Student: The target is a Dabb family protein from Fodinicola.

Target sequence: MIMHVVTFTWRPDASEDQIRALTKELATLPSKIPALRSYHFGPDLRLRDGNADFAVAAVVDDADGVRGYLEHPAHVELVKNFVQPIVAGRNAVQMAIAD

Starting nanobody: QVQLQESGGGLVQAGGSLRLSCAASGSNSIITAMGWYRQAPGKQREFVAISAGGSLYLAGSVKGRFTISRDNAKNTVYLQMNSLEPEDTAVYYCNVDAGDKEYWGQGTQVTVSA

In silico complex, binder last:
């Protein structure tokens, strides 16, 4: 299986309300996107300096599952409406994990 | 269609603790988020905490003192409030997202005396 992990750094003007709205919208994706085997997300806990602000971790079966997640209309609209307005930085890794 | 039953409010001295609960029933739609807001007299309603898709998010003003948990089998959200301060005095509202709709409880009074 593949884990797609993304981290975000927010713009300084990102509000708590906007981050909460994003979090609520992310919670709706597992019921809409068949490719998702598991889905986890949330703000950084600030246990160490230098961490990003927020993470999303999606588990899919294979490379087609990554595409089926990232290109799904619900994901595309979420990114446009809830991520793009507040994001300053993004990093991503797609790694192999055990079945 | 969603009915919310809140409980656990009351009067407590500063430094004390309370546990709020909110049970949701009557929904045919998937409940995607459950949480808490509060409104003090003369102030706007403010966010306290949310459980969304297993993610937990607390307002900065209550972080470290409050915790949120959720029992998905019972569609119930809990707010554990520790180290209560007089400024935590407010009506606390349960808030639930189910389908594309947002639902609010009737509110429960929390009063923290000095």
């Amino acid at each position: 299986m593949i884990m797609h992990v993304v981290t975000f750094t927010w713009r300084p003007d990102a509000s708590e309300d906007q981050i909460r709205a994003l979090t609520k919208e992310l919670a709706t994706l597992p019921s809409k996107i068949p490719a998702l085997r598991s889905y986890h997300f949330g703000p950084d806990l600030r246990l160490r300096d230098g961490n990003a602000d927020f993470a999303v971790a999606a588990v899919v079966d294979d490379a087609d599952g990554v595409r089926g997640y990232l290109e799904h209309p619900a994901h595309v609209e979420l990114v446009k409406n809830f991520v793009q307005p507040i994001v300053a930085g993004r990093n991503a890794v797609q790694m192999a994990i055990a079945d | 269609q969603v009915q919310l039953q809140e409980s656990g409010g009351g009067l407590v001295q500063a430094g004390g603790s309370l546990r709020l609960s909110c049970a949701a029933s009557g929904s045919n739609s998937i409940i995607t988020a459950m949480g808490w807001y509060r409104q003090a007299p003369g102030k706007q309603r403010e966010f306290v905490a949310i459980s969304a898709g297993g993610s937990l998010y607390l307002a900065g003003s209550v972080k470290g003192r409050f915790t949120i948990s959720r029992d998905n089998a019972k569609n119930t959200v809990y707010l554990q409030m520790n180290s209560l301060e007089p400024e935590d005095t407010a009506v606390y509202y349960c808030n639930v997202d189910a389908g594309d709709k947002e639902y609010w409880g009737q509110g429960t009074q929390v009063t923290v005396s000095a």

Tutor: Every structure and every effect on binding here is a computational prediction, not a measurement.

Student: Numbering each chain sequentially, what do the nanobody substitutions I50M and L56E do?

Tutor: Predicted binding is about the same, so the starting design remains the parent. In CDR2, Ile50 rests against the target's Lys24, and the longer Met also reaches Arg20 and Thr23. Glu56 loses Leu's faint touch on target Pro43, and binder Ser55 stops packing against target Phe41. Gains and losses may cancel.

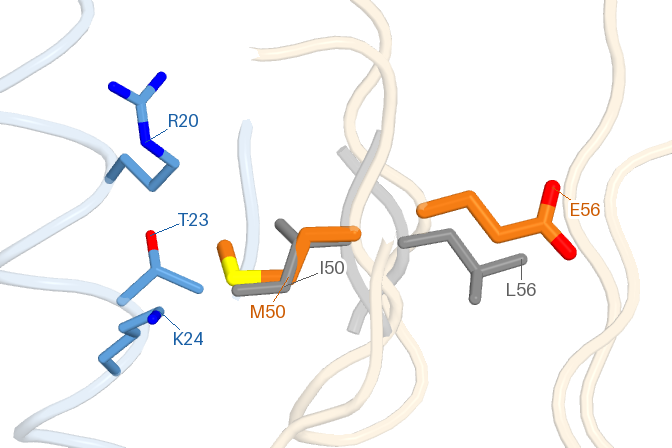
I50M and L56E with target Arg20, Thr23 and Lys24, showing old side chains in gray, new in orange and target residues in blue. The close-ups each come from a single predicted structure, whose polar contacts are dashed; the text goes by what most predictions agree on, which may be fewer bonds.

Student: What about Y57F?

Tutor: Predicted affinity increases, making this the parent. Tyr57 in CDR2 lies against the target's Ile19 and Arg20; Phe keeps both and adds Glu16 and Pro43. Shedding the hydroxyl probably lets the ring settle against these residues' nonpolar parts.

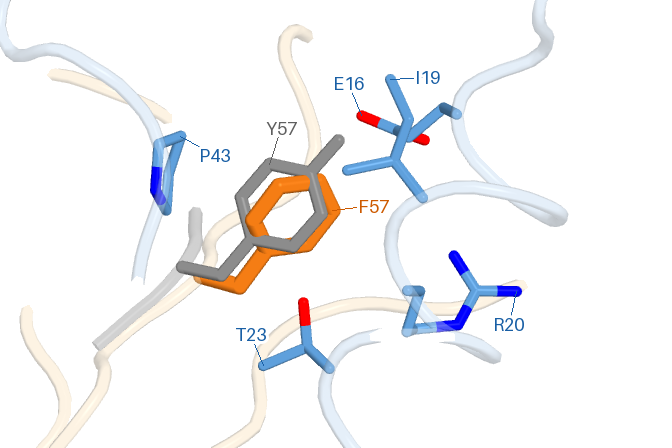
Y57F with target Glu16, Ile19, Arg20, Thr23 and Pro43.

Student: And D97I, in CDR3?

Tutor: Predicted binding is far weaker. Asp97 forms a salt bridge with the target's Lys24, which Ile cannot do, and the variant has no reliable docking arrangement. That charge pair likely helps position this parent.

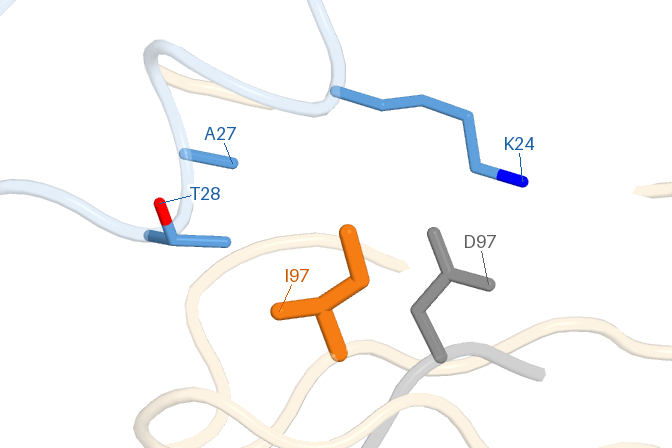
D97I with target Lys24, Ala27 and Thr28.

Student: How does I50D with D100Y fare?

Tutor: Predicted affinity falls sharply, and the complex becomes uncertain. Ile50 lies along the target's Arg20 and Lys24, while Asp100 in CDR3 has no lasting contact. Those positive neighbours may want a hydrocarbon against their stems here, but either substitution could be responsible.

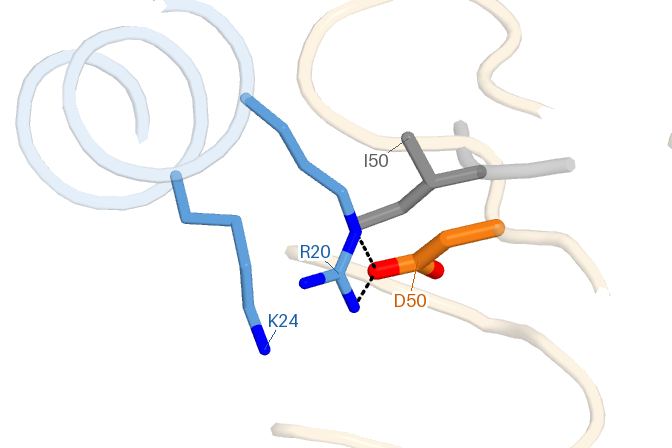
I50D with target Arg20 and Lys24.

Student: What happens with T32V and D97N?

Tutor: Predicted binding is much weaker, with no dependable placement. Thr32 in CDR1 sits against the target's Ala27 and Thr28, and Val swaps its hydroxyl for a methyl. Asn97 keeps Asp's shape without the charge that pairs with target Lys24. That echoes D97I, though Val may contribute.

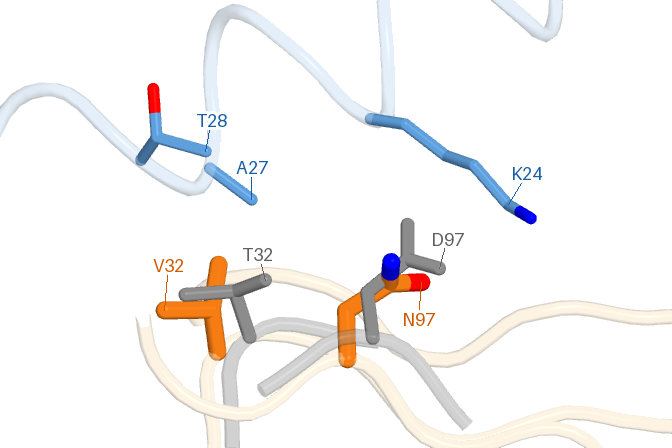
T32V and D97N with target Lys24, Ala27 and Thr28.

Student: What does A59L do?

Tutor: It decreases predicted affinity. Ala59 in CDR2 grazes the target's Glu16, whereas Leu finds no stable partner. Binder Phe57 trades Glu16 for Thr23, Ser55 stops packing on target Phe41, and Asp100 gains a salt bridge to target Lys32. The added bulk seems to shift the interface unfavorably.

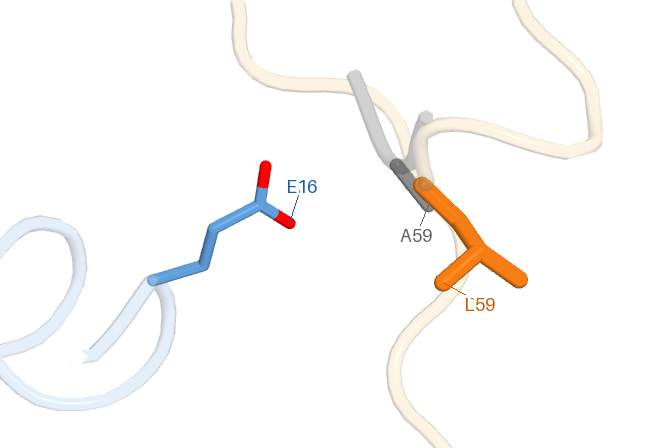
A59L with target Glu16.

Student: And G53Y together with D100L?

Tutor: Predicted binding weakens greatly. Gly53 in CDR2 just brushes the target's Ala27 and Phe41, Asp100 has no regular partner, and the variant cannot be placed with confidence. Tyr may be too large, but its effect is inseparable from Leu's.

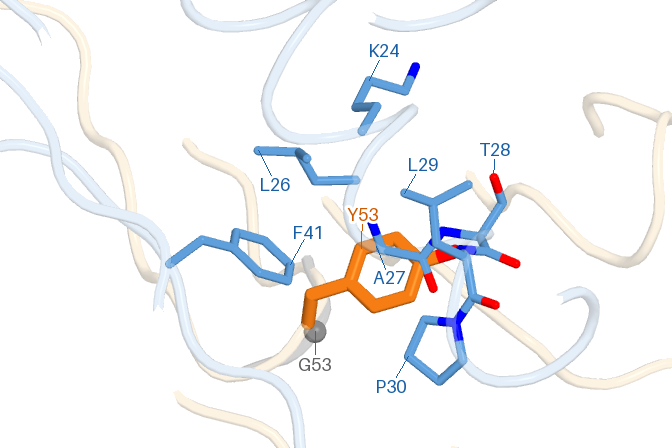
G53Y, laid onto the earlier design's pose, with target Ala27, Pro30, Phe41 and nearby residues.

Student: How about A33G, in CDR1?

Tutor: Predicted binding is weaker. Ala33's slight contact with the target's Lys24 disappears, as does binder Ala52's with target Thr23, although the backbone of binder Gly60 gains a hydrogen bond to target Glu16. Glycine may loosen the loop.

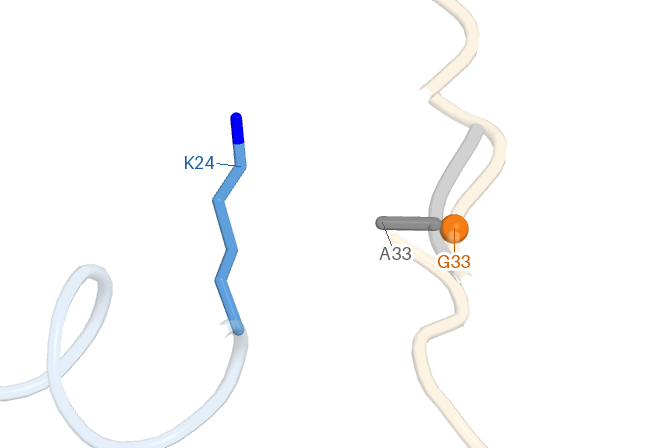
A33G with target Lys24.

Student: What comes of S55H?

Tutor: A large drop in predicted affinity. Ser55 nestles against the target's Phe41 and hydrogen-bonds to its backbone; with His, no trustworthy arrangement emerges. The ring is probably too bulky so close to that strand.

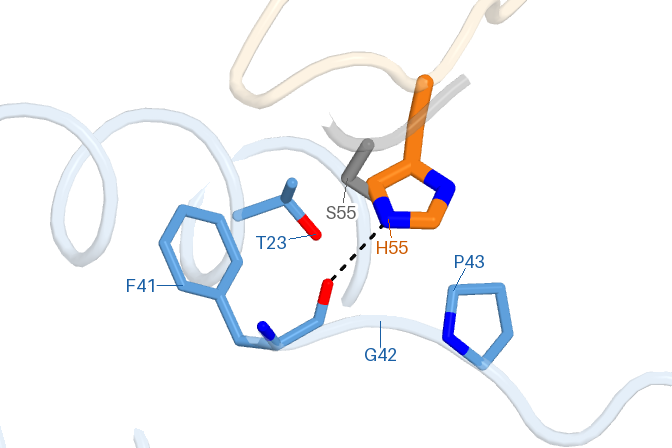
S55H with target Thr23, Phe41, Gly42 and Pro43.

Student: And A52N with D100W?

Tutor: Predicted binding is far weaker, and the docking is unresolved. Ala52 in CDR2 presses on the target's Thr23, where Asn may not fit. Trp replaces an Asp with no consistent contact, but every round altering Asp100 so far has fared badly, so I cannot single out Asn.

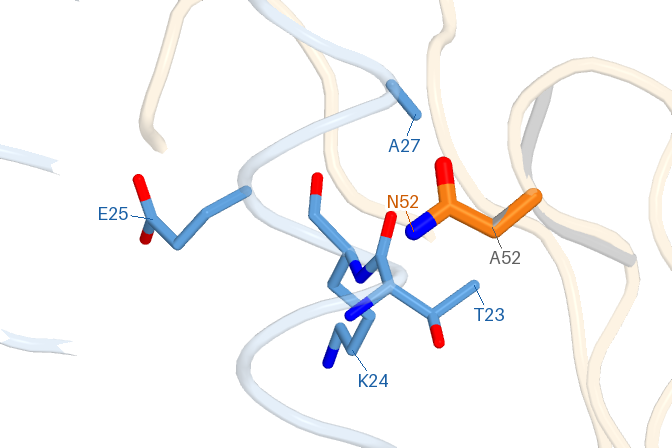
A52N, laid onto the earlier design's pose, with target Thr23, Lys24, Glu25 and Ala27.

Student: What about S55P with F57M?

Tutor: Predicted affinity is essentially unchanged, and the parent stays. Pro55 loses the hydrogen bond but still sits against the target's Phe41, suggesting that compactness matters more there. Met57 keeps target Ile19 and Arg20, exchanging Glu16 and Pro43 for Thr23.

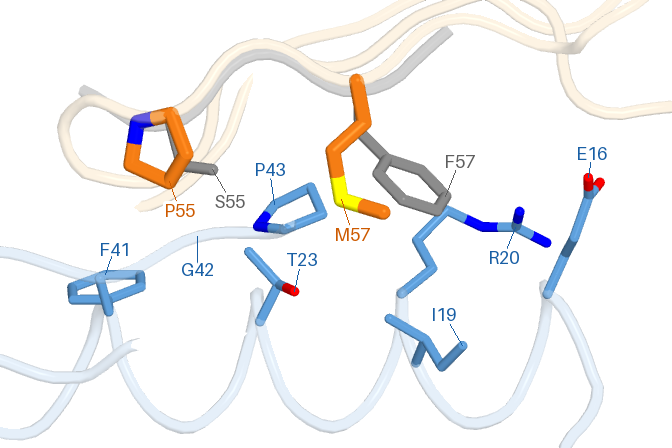
F57M and S55P with target Ile19, Arg20, Thr23, Phe41 and nearby residues.

Student: How do G53L and G54D turn out?

Tutor: Predicted binding is much stronger, and both carry forward into the new parent. Where Gly53 only skimmed the surface, Leu covers the target's hydrophobic Ala27, Pro30 and Phe41. Position 54, previously unengaged, now hydrogen-bonds through Asp to target His40, and binder Gly60's backbone bonds to target Glu16. Either substitution, or both, may supply the gain.

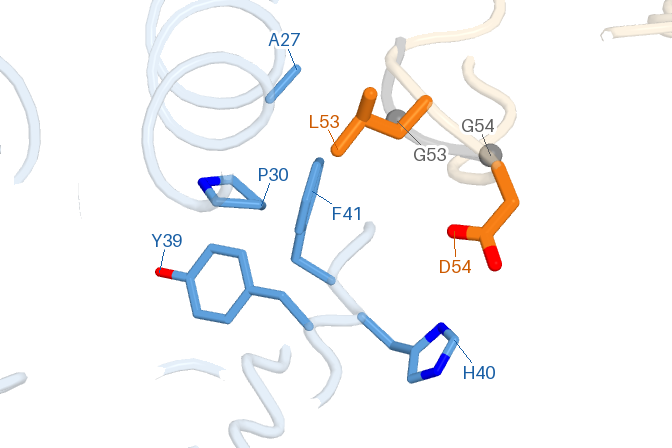
G53L and G54D with target Ala27, Pro30, Tyr39, His40 and Phe41.

Student: Then what does L53D do?

Tutor: Predicted affinity decreases steeply. Asp hardly reaches the target's Ala27, Pro30 and Phe41, which Leu covers. This lone substitution shows that the position matters, presumably because a short, charged side chain suits that greasy patch poorly.

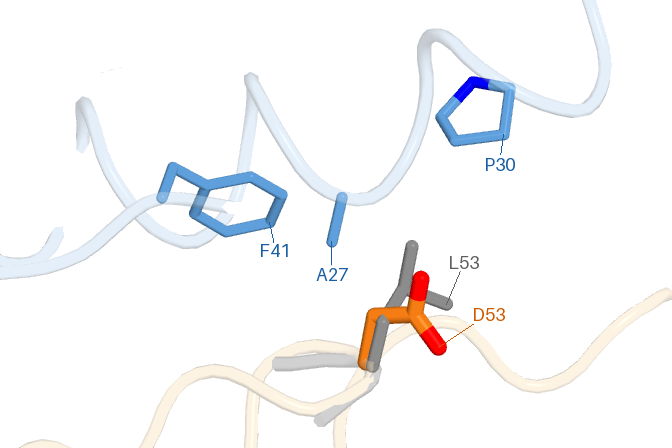
L53D with target Ala27, Pro30 and Phe41.

Student: And I30V with F57L?

Tutor: Predicted binding is stronger, so this becomes the parent. In CDR1, Val30 grazes the target's Ser31 just as Ile does. Leu57 keeps target Arg20 and Pro43, drops Glu16 and Ile19, and gains Thr23. Position 57 evidently needs no aromatic ring, though the contacts don't reveal which substitution helps.

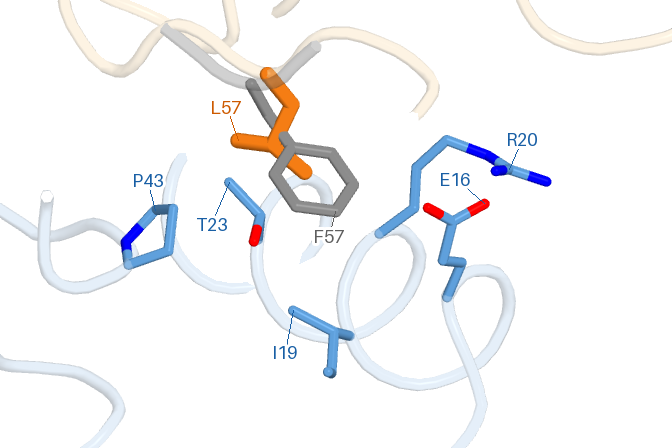
F57L with target Glu16, Ile19, Arg20, Thr23 and Pro43.

Student: What is the effect of A52D and D54V?

Tutor: Much weaker predicted binding, without a credible docked structure. Asp52 puts a charge where Ala meets the target's Thr23, and Val54 cannot keep Asp's hydrogen bond to target His40. Either could be costly.

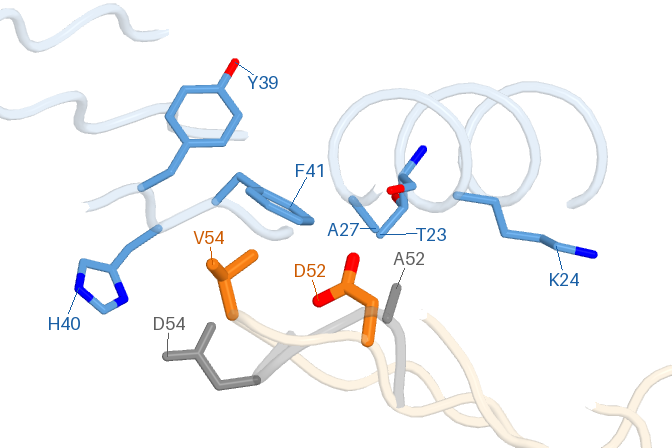
A52D and D54V, laid onto the earlier design's pose, with target Thr23, His40 and nearby residues.

Student: How about L53K with D97V?

Tutor: Predicted affinity decreases. Lys53 still covers the target's Ala27, Pro30 and Phe41, probably with its long stem, and adds a hydrogen bond to the Tyr39 backbone. Val97 loses the salt bridge and scarcely meets target Lys24. That is the likelier cost, although this time the complex holds together, perhaps thanks to the remodelled CDR2.

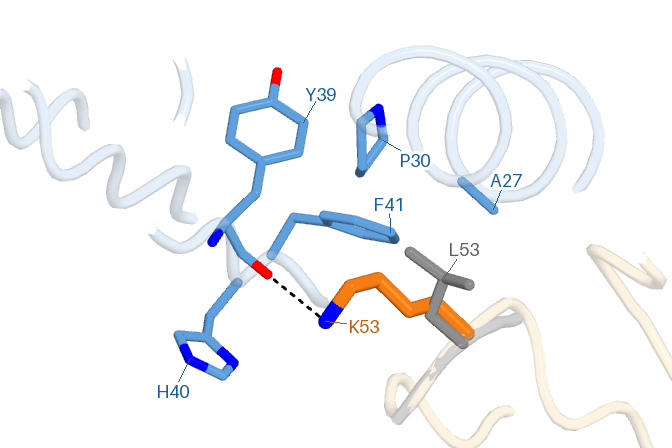
L53K with target Ala27, Pro30, Tyr39, His40 and Phe41.

Student: And E102D, in CDR3?

Tutor: Predicted binding hardly changes, so the parent is kept. The shorter Asp loses Glu102's salt bridge to the target's Lys24. That bridge appears dispensable with binder Asp97 present.

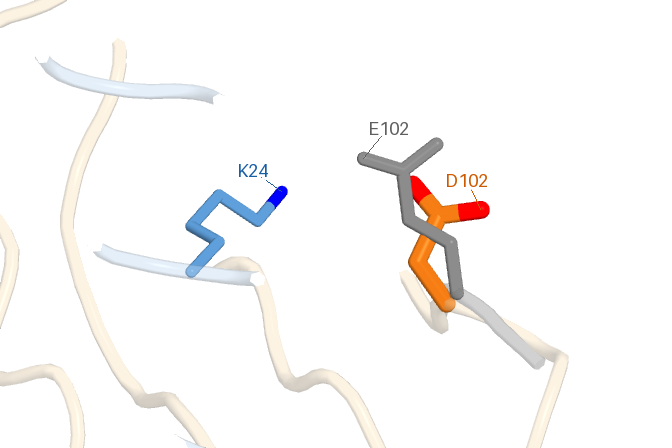
E102D with target Lys24.

Student: What do T32R and A59L do together?

Tutor: They weaken predicted binding. Arg32 keeps the target's Thr28, leaves Ala27, meets Lys24 and forms a salt bridge with Glu25; binder Ala33 also settles against Lys24. Leu59, like Ala, only grazes target Glu16. These contacts don't explain the decline, but A59L is unfavorable alone, so Arg may not be the cause.

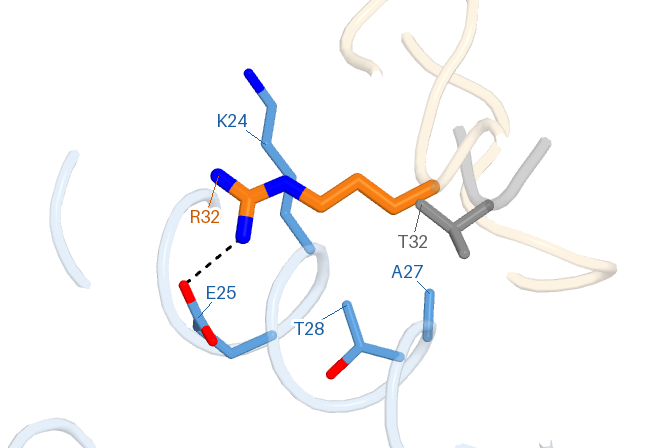
T32R with target Lys24, Glu25, Ala27 and Thr28.

Student: Which design is best overall?

Tutor: The parent from the I30V and F57L round. Relative to the start it carries I30V, G53L, G54D and Y57L, with far stronger predicted binding and a confidently modelled interface.

Final nanobody: QVQLQESGGGLVQAGGSLRLSCAASGSNSVITAMGWYRQAPGKQREFVAISALDSLLLAGSVKGRFTISRDNAKNTVYLQMNSLEPEDTAVYYCNVDAGDKEYWGQGTQVTVSA

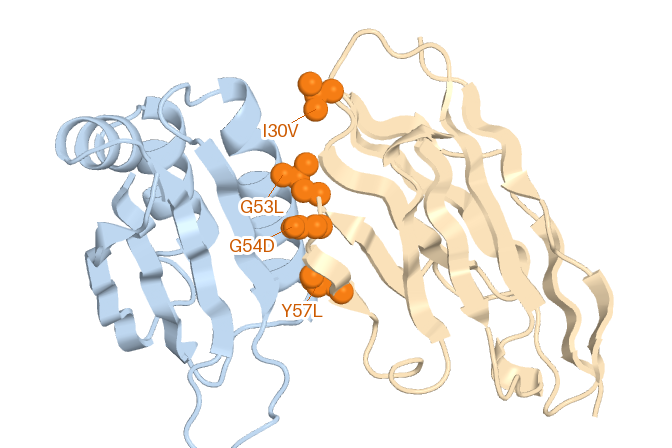
The final complex, with the target pale blue, the binder pale orange and side chains that differ from the start as orange spheres.

Student: So what does this target want from a binder?

Tutor: The predictions favor a mostly hydrophobic CDR2 spanning the target's helix and neighbouring strand. That means Leu53 on target Ala27, Pro30 and Phe41, and Leu or Phe at 57 against target Arg20 and Pro43. Binder Ile50 and framework Phe47 lie along target Arg20, with Ile50 also on Lys24, and Thr32 meets target Ala27 and Thr28.

They also favor an acid at 97 for target Lys24, Asp54 facing target His40, and compact residues at 52 and 55 beside target Thr23 and Phe41. The salt bridge from 102 looks optional.

Avoid Asp at 53, Ile at 97, His at 55, Leu at 59 and Gly at 33. Polar replacements at 50 and 52, and hydrophobic ones at 100, are also suspect, though they appear only in paired substitutions.